The target is a DNA-binding response regulator from Streptomycetaceae.

Target sequence: MQSATLHRVPHEGAAAPPAPQPAVGLLAPEEQRLLLLLADGLPLDAIARRLCTSSRTLRRRIRVLCDRIGVRTPLQAAVWAARRGLI

Starting nanobody, numbered sequentially rather than by an antibody scheme: QVQLVESGGGLVQPGGSLRLSCAASRSISTLSLVGWYRQAPGKERESVASHIRRLGTFYADSVKGRFTISRDNAKNTVYLQMNSLKPEDTAVYYCTTYDRLELEWSWGQGTQVTVSS

Structure prediction before any mutation:
Amino acid sequence: MQSATLHRVPHEGAAAPPAPQPAVGLLAPEEQRLLLLLADGLPLDAIARRLCTSSRTLRRRIRVLCDRIGVRTPLQAAVWAARRGLI
Amino acid sequence: QVQLVESGGGLVQPGGSLRLSCAASRSISTLSLVGWYRQAPGKERESVASHIRRLGTFYADSVKGRFTISRDNAKNTVYLQMNSLKPEDTAVYYCTTYDRLELEWSWGQGTQVTVSS
Repeated sequence: MQSATLHRVPHEGAAAPPAPQPAVGLLAPEEQRLLLLLADGLPLDAIARRLCTSSRTLRRRIRVLCDRIGVRTPLQAAVWAARRGLI
Repeated sequence: QVQLVESGGGLVQPGGSLRLSCAASRSISTLSLVGWYRQAPGKERESVASHIRRLGTFYADSVKGRFTISRDNAKNTVYLQMNSLKPEDTAVYYCTTYDRLELEWSWGQGTQVTVSS
């Protein structure tokens, strides 16, 4: 028996398909993006420009994230996430 | 956007080996992350191996010591060497990248790996 698969037309106006990302239960998508940019070695002001926010706001978000996961530095946070497949 | 094409999957007996390849449409030396994820039927996708620029290489505990990620920048290709394969490794394997300039993930269509007697 041969199954014929019809080409499915996406629903017009539907949201973009979800990206195949690691499970993110411990990180929000914006936190993943922030950590990947930090891991790439971009300075904070360059990250702020790319994310359309201020360096002050980024430093606050980094501090909150580090406190939440129990690390002291942004590099430690990136390694913490990478070891868990979150980035 | 980076386009990725996986190959090298197939049917293999337990204990066997396969090498997966992921050809990228442009230079992989500028990507902040290259990696491999897999998804088995009825299960959520999981990270298998990744190389993150400036942080190094990371493996899931279930594959550590058996799988090795590597790259050939001249060929714009990422590899996953899979040794000592187990039935639990049966899944569709996806190559993924993160592009810091475009702020987006890219992935291929996947390649099937089946480990069975």

All structures and effects on binding described here were computed predictions, not measurements.

The first mutant combined I52P and F58L in the binder's CDR2, and binding was predicted to deteriorate sharply. Binder I52 had rested on target A82 and I87, and binder F58 on target A82 and R83. The mutant could not be placed reliably on the target. Proline may have distorted the loop, or leucine covered too little surface, but the effects could not be separated.

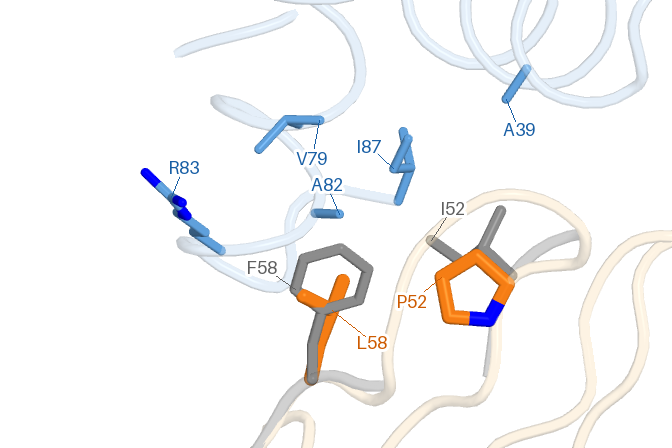
I52P and F58L laid onto the parent's pose near target A82, R83 and I87, with old side chains gray, new ones orange and target residues blue. Dashes in these pictures mark polar contacts in a single prediction; the text counts only contacts that most of the models share.

Carrying R100K in CDR3, the binder formed a predicted interaction that matched that of the parent sequence. Lysine kept arginine's salt bridge to target D40 and the backbone hydrogen bond to target R50, while binder S32 gained a hydrogen bond to that same aspartate. Either positive side chain apparently served, and arginine stayed.

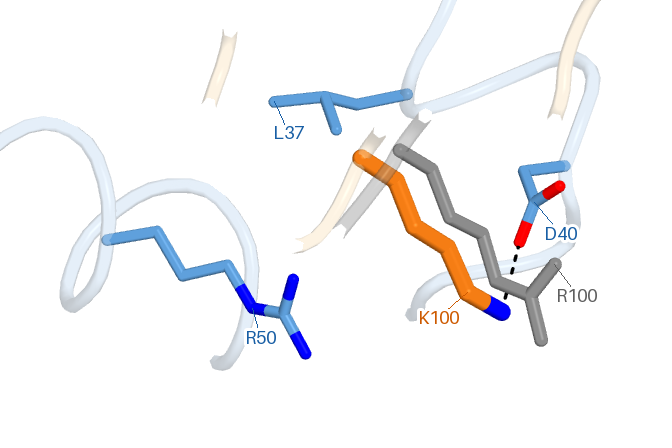
R100K beside target L37, D40 and R50.

The prediction for S32T, in CDR1, was stronger binding. Serine had simply lain against target D40, whereas threonine also hydrogen-bonded to it and reached target L36. Its hydroxyl and extra methyl group probably suited a spot where an acid adjoins a hydrophobic side chain. This mutant became the parent sequence.

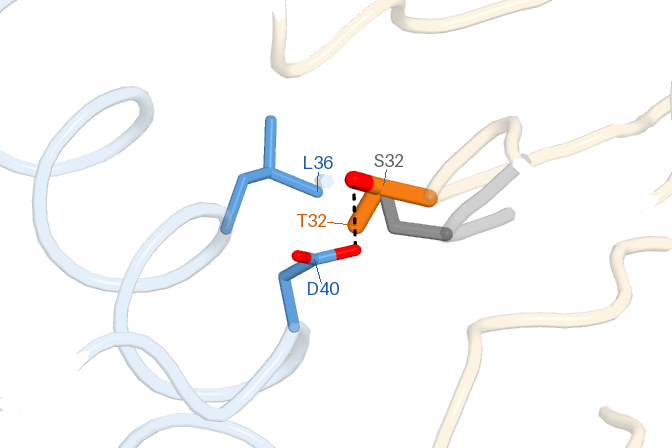
S32T with target L36 and D40.

After the paired CDR3 replacements L101E and W105Y, modelled binding improved. Binder L101 had only grazed target R50, but glutamate formed a salt bridge with it. Binder Y105 kept tryptophan's contact with target L36 and gave up target I87. As the pose shifted, binder R100 gained target L42 and binder L103 left target R50. The new charge pair was a plausible cause, though neither replacement was tested alone. Both were carried forward.

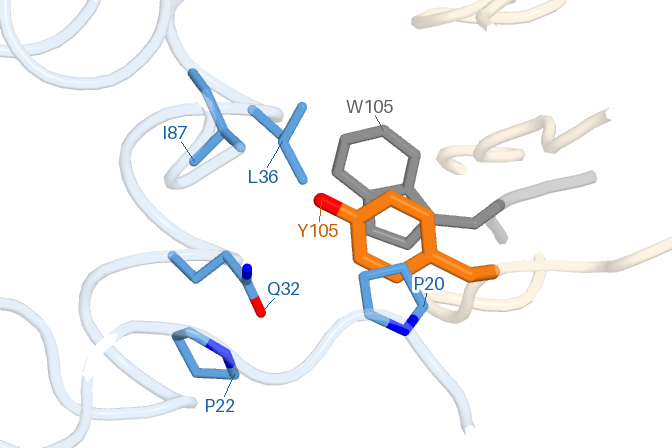
W105Y among target P20, P22, Q32, L36 and I87.

With L31F in CDR1, the binder was expected to hold the target about as well as the parent sequence did. Neither side chain made a lasting contact with the target. Binder framework residue Y37 lost a hydrogen bond to the backbone of target G85 at no evident cost, and leucine was retained.

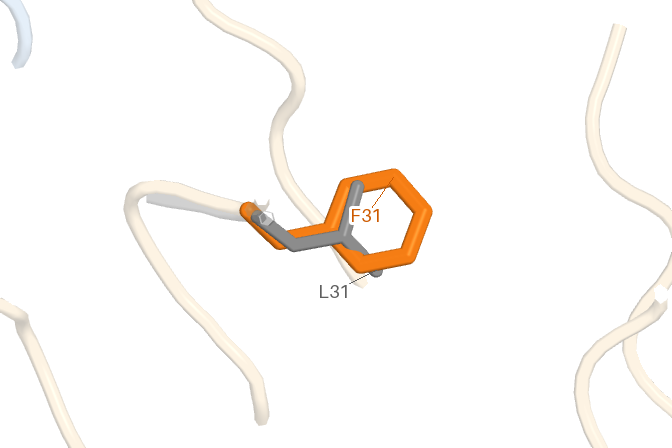
L31F, with no target residue near enough to be drawn.

Together, T32G in CDR1 and L55P in CDR2 were predicted to weaken binding greatly. Binder T32 had engaged target L36 and D40, and binder L55 had sat against target A39 and A78. No dependable pose emerged for the mutant. Lost packing or altered loop conformations could have been responsible, and neither replacement could be singled out.

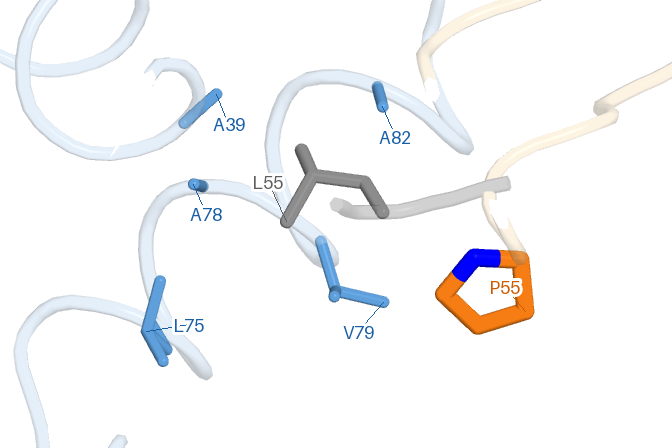
L55P superimposed on the parent's pose, near target A39, L75, A78 and V79.

Computed binding deteriorated after R100Y in CDR3. In a shifted pose, tyrosine lay against target L37, D40, L42 and R50, but the salt bridge to D40 and the backbone hydrogen bond to R50 were gone. Since lysine had been tolerated, a positive charge facing the aspartate seemed more useful than broader packing.

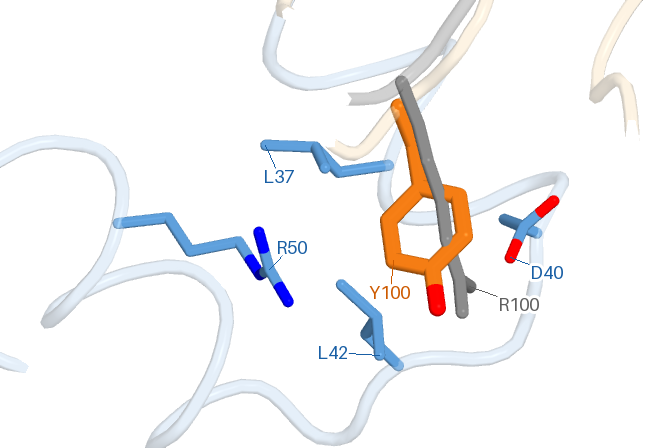
R100Y with target L37, D40, L42 and R50.

Carrying F58W in CDR2, the binder formed a far weaker predicted interaction than the parent sequence. Phenylalanine had covered target A82 and R83. Tryptophan left A82 and lay along target R83, R84 and G85, hydrogen-bonding to the R83 backbone. The binder moved, its Y37 and S47 losing target G85 and its Y105 losing target L36. The larger ring probably did not fit the original seat.

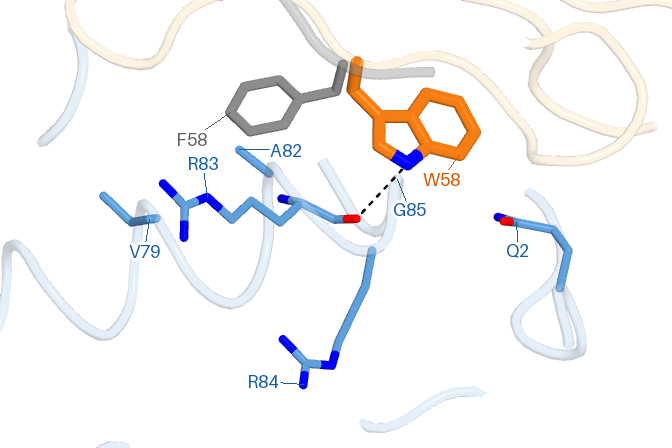
F58W near target A82, R83, R84 and G85.

The expectation for Y98L, in CDR3, was much weaker binding. Leucine still touched target L36, as tyrosine had, but the pose changed. Binder Y37 and S47 came away from target G85, and binder Y105 from target L36. The flat aromatic ring may have supported an orientation that a smaller, branched side chain could not.

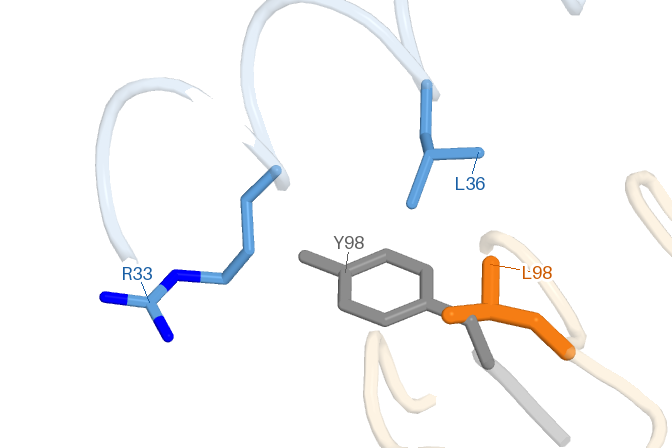
Y98L beside target R33 and L36.

Predicted binding after Y98R, at the same position, fell steeply. Arginine also preserved the contact with target L36, but the binder shifted, its L103 leaving target L37 while its R54 met target D40. A flexible, positive side chain was presumably a poor substitute for a ring beside target L36 and the positive R33.

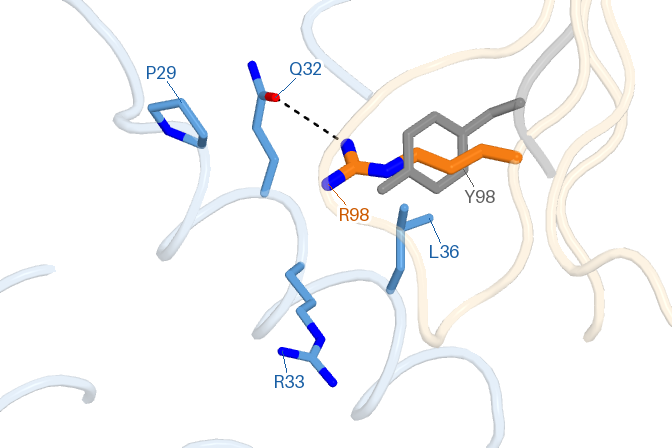
Y98R among target P29, Q32, R33 and L36.

With Y98I, the binder's modelled interaction was weaker than that of the parent sequence. Isoleucine maintained the contact with target L36, although binder Y105 lost its own, and binder L103 gained target R33. The pose held, which may explain the smaller penalty than with leucine. Hydrophobicity alone did not appear sufficient here.

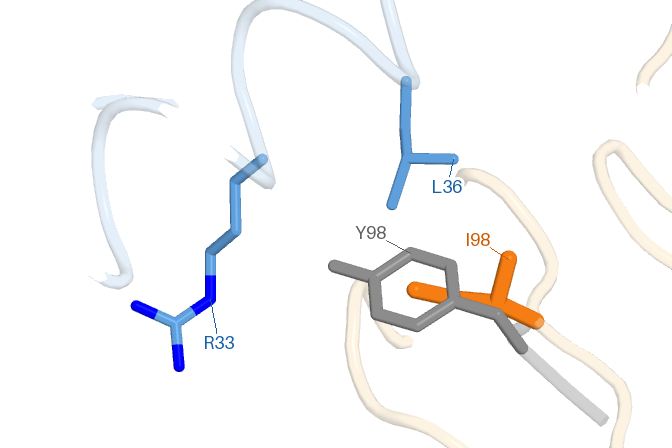
Y98I with target R33 and L36.

The CDR2 replacement R53Y was expected to weaken binding. Tyrosine stayed against target D40 but could not reproduce arginine's salt bridge. The pose shifted, giving binder R54 a hydrogen bond to the backbone of target A39 and breaking the one between binder Y37 and target G85. Either the missing charge or the bulky ring could have accounted for this result.

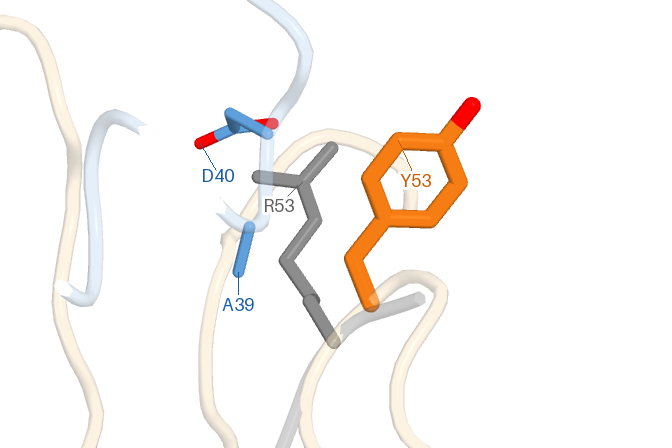
R53Y next to target A39 and D40.

After F58D in CDR2, computed binding deteriorated severely. Aspartate found no stable partner, whereas phenylalanine had packed against target A82 and R83. In the altered pose, binder I52 also lost target A82, and binder Y37 and S47 lost target G85. Taken with F58W, this suggested a need for a nonpolar group of about phenylalanine's size.

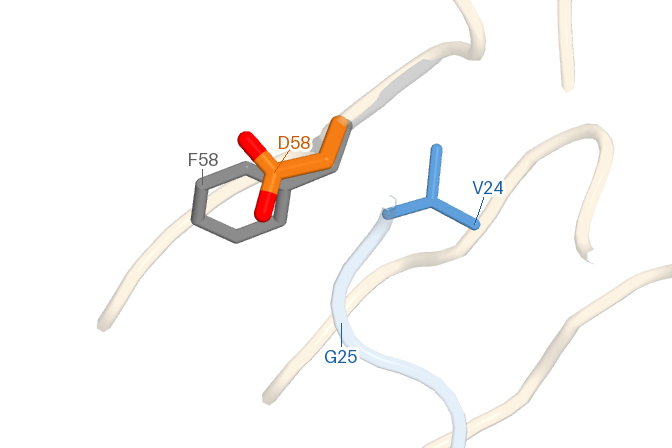
F58D, with the parent binder laid onto the new pose and target V24 and G25 drawn.

Carrying Y98W in CDR3, the binder formed a stronger predicted interaction than the parent sequence. Where tyrosine had contacted only target L36, tryptophan spanned target R33, L36 and L37. A broad aromatic surface seemed to suit this helix face, consistent with the losses for leucine, isoleucine and arginine. The replacement joined the parent sequence.

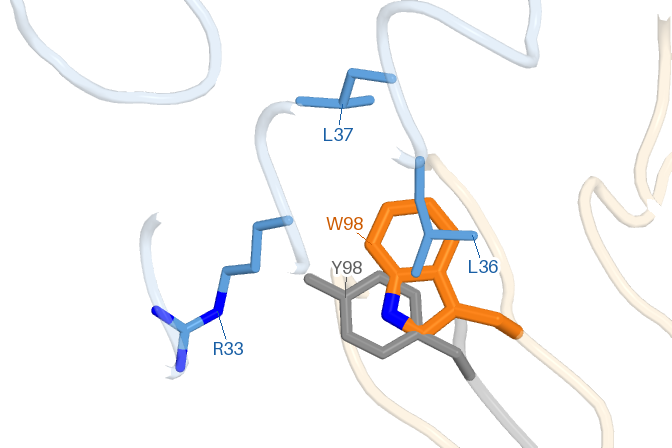
Y98W against target R33, L36 and L37.

R54Q, in CDR2, was predicted to leave binding essentially unchanged. Arginine had hydrogen-bonded to the backbone of target L38 and touched target A39 and G41. Glutamine kept the latter contacts, added target D40, and bonded instead through its own backbone to that of target A39. The exchange appeared even and was not adopted.

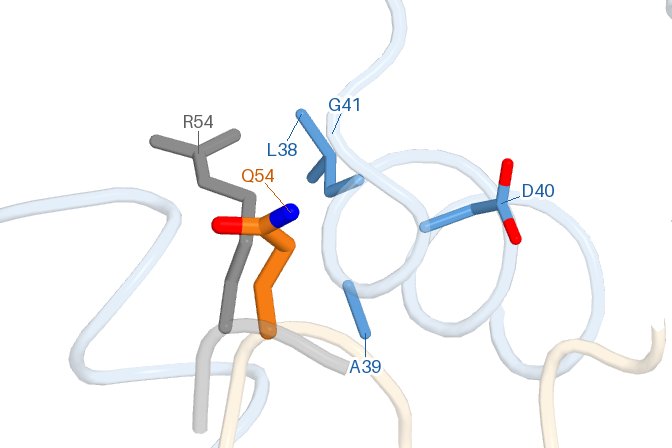
R54Q alongside target L38, A39, D40 and G41.

Modelled binding after R53A in CDR2 remained comparable. Alanine gave up the salt bridge and merely brushed target A39 and D40, and binder R54 lost its packing against target A39 as the pose moved. The salt bridge thus looked dispensable, and the earlier tyrosine penalty more likely reflected ring shape, although that mutant had a different parent. Arginine was kept.

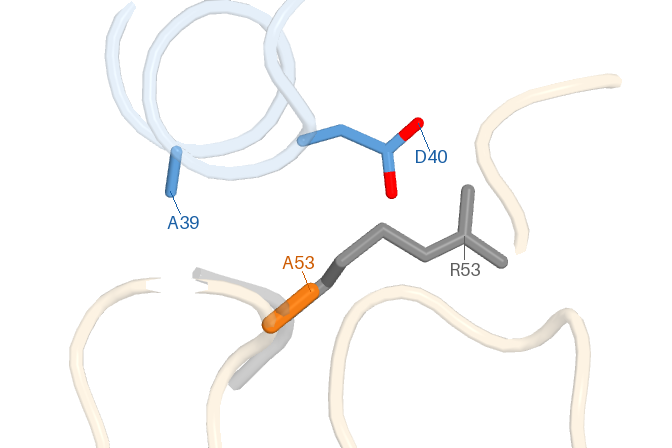
R53A near target A39 and D40.

With L55N in CDR2, the binder's expected interaction was far weaker than that of the parent sequence. Leucine had nestled against target A39 and A78, whereas asparagine only skimmed these and target L75 and V79. The pose shifted, and binder Y37 lost its hydrogen bond to target G85. A polar amide was probably ill suited to this hydrophobic patch.

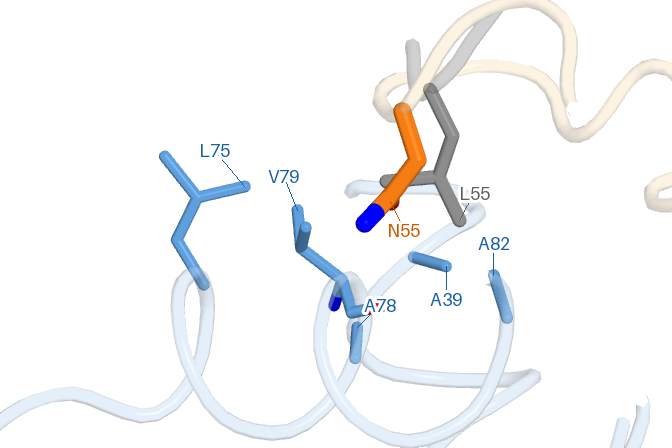
L55N facing target A39, L75, A78 and V79.

The prediction for R54K, in CDR2, was little change in binding. Lysine remained against target A39 and G41, and binder L55 gained target V79. As with glutamine, a backbone-to-backbone hydrogen bond with target A39 replaced the bond to target L38. The position seemed to accept various long polar side chains, and the parent sequence stood.

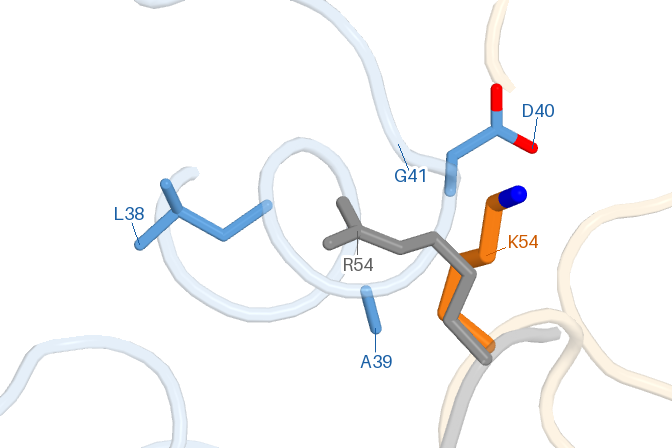
R54K with target L38, A39, D40 and G41.

After E104Q in CDR3, computed binding stayed comparable. Neither glutamate nor glutamine engaged the target consistently, so removing the charge presumably had little to disturb. The replacement was not carried forward.

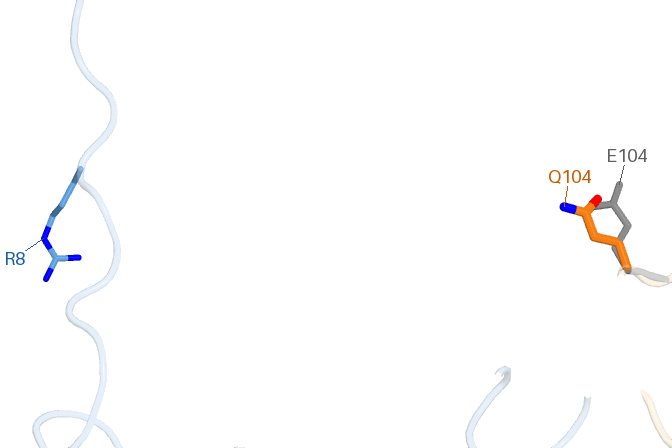
E104Q with target R8.

The best design overall carried S32T, Y98W, L101E and W105Y, and was predicted to bind far better than the starting nanobody, with a confidently modelled interface.

Final sequence: QVQLVESGGGLVQPGGSLRLSCAASRSISTLTLVGWYRQAPGKERESVASHIRRLGTFYADSVKGRFTISRDNAKNTVYLQMNSLKPEDTAVYYCTTWDREELEYSWGQGTQVTVSS

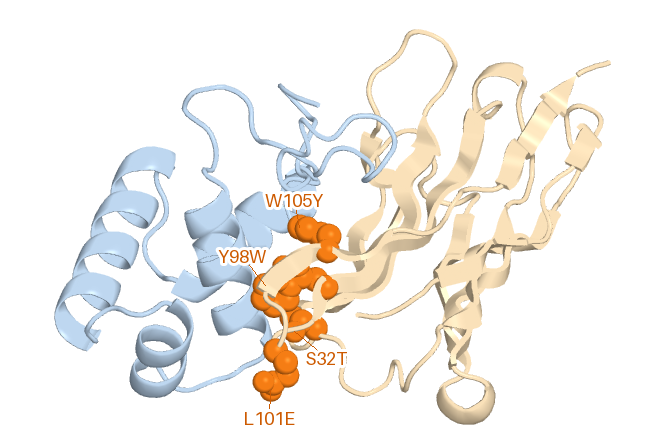
The whole final complex, with the target pale blue, the binder pale orange and side chains that differ from the start as orange spheres.

Taken together, the predictions favored a binder that covered two largely nonpolar patches and complemented the charges beside them. On the target helix bearing R33, L36 and L37, they favored tryptophan at binder position 98, with threonine at binder position 32 bridging target L36 and D40. On the patch around target A39, A78 and A82, they favored keeping binder L55 and F58, alongside I52, which was never varied alone.

Among the charges, the predictions favored arginine or lysine at binder position 100, facing target D40. Binder E101, facing target R50, was favored in combination with Y105. Binder positions 31, 54 and 104 tolerated the replacements tried, and position 53 tolerated alanine.

The binder choices to avoid, by these predictions, were nonaromatic side chains at 98, asparagine at 55, aspartate or tryptophan at 58, and tyrosine at 53 or 100, as well as the paired replacements that put proline into CDR2. An added contact was no guarantee of stronger predicted binding, particularly when the binder shifted and gave up contacts elsewhere.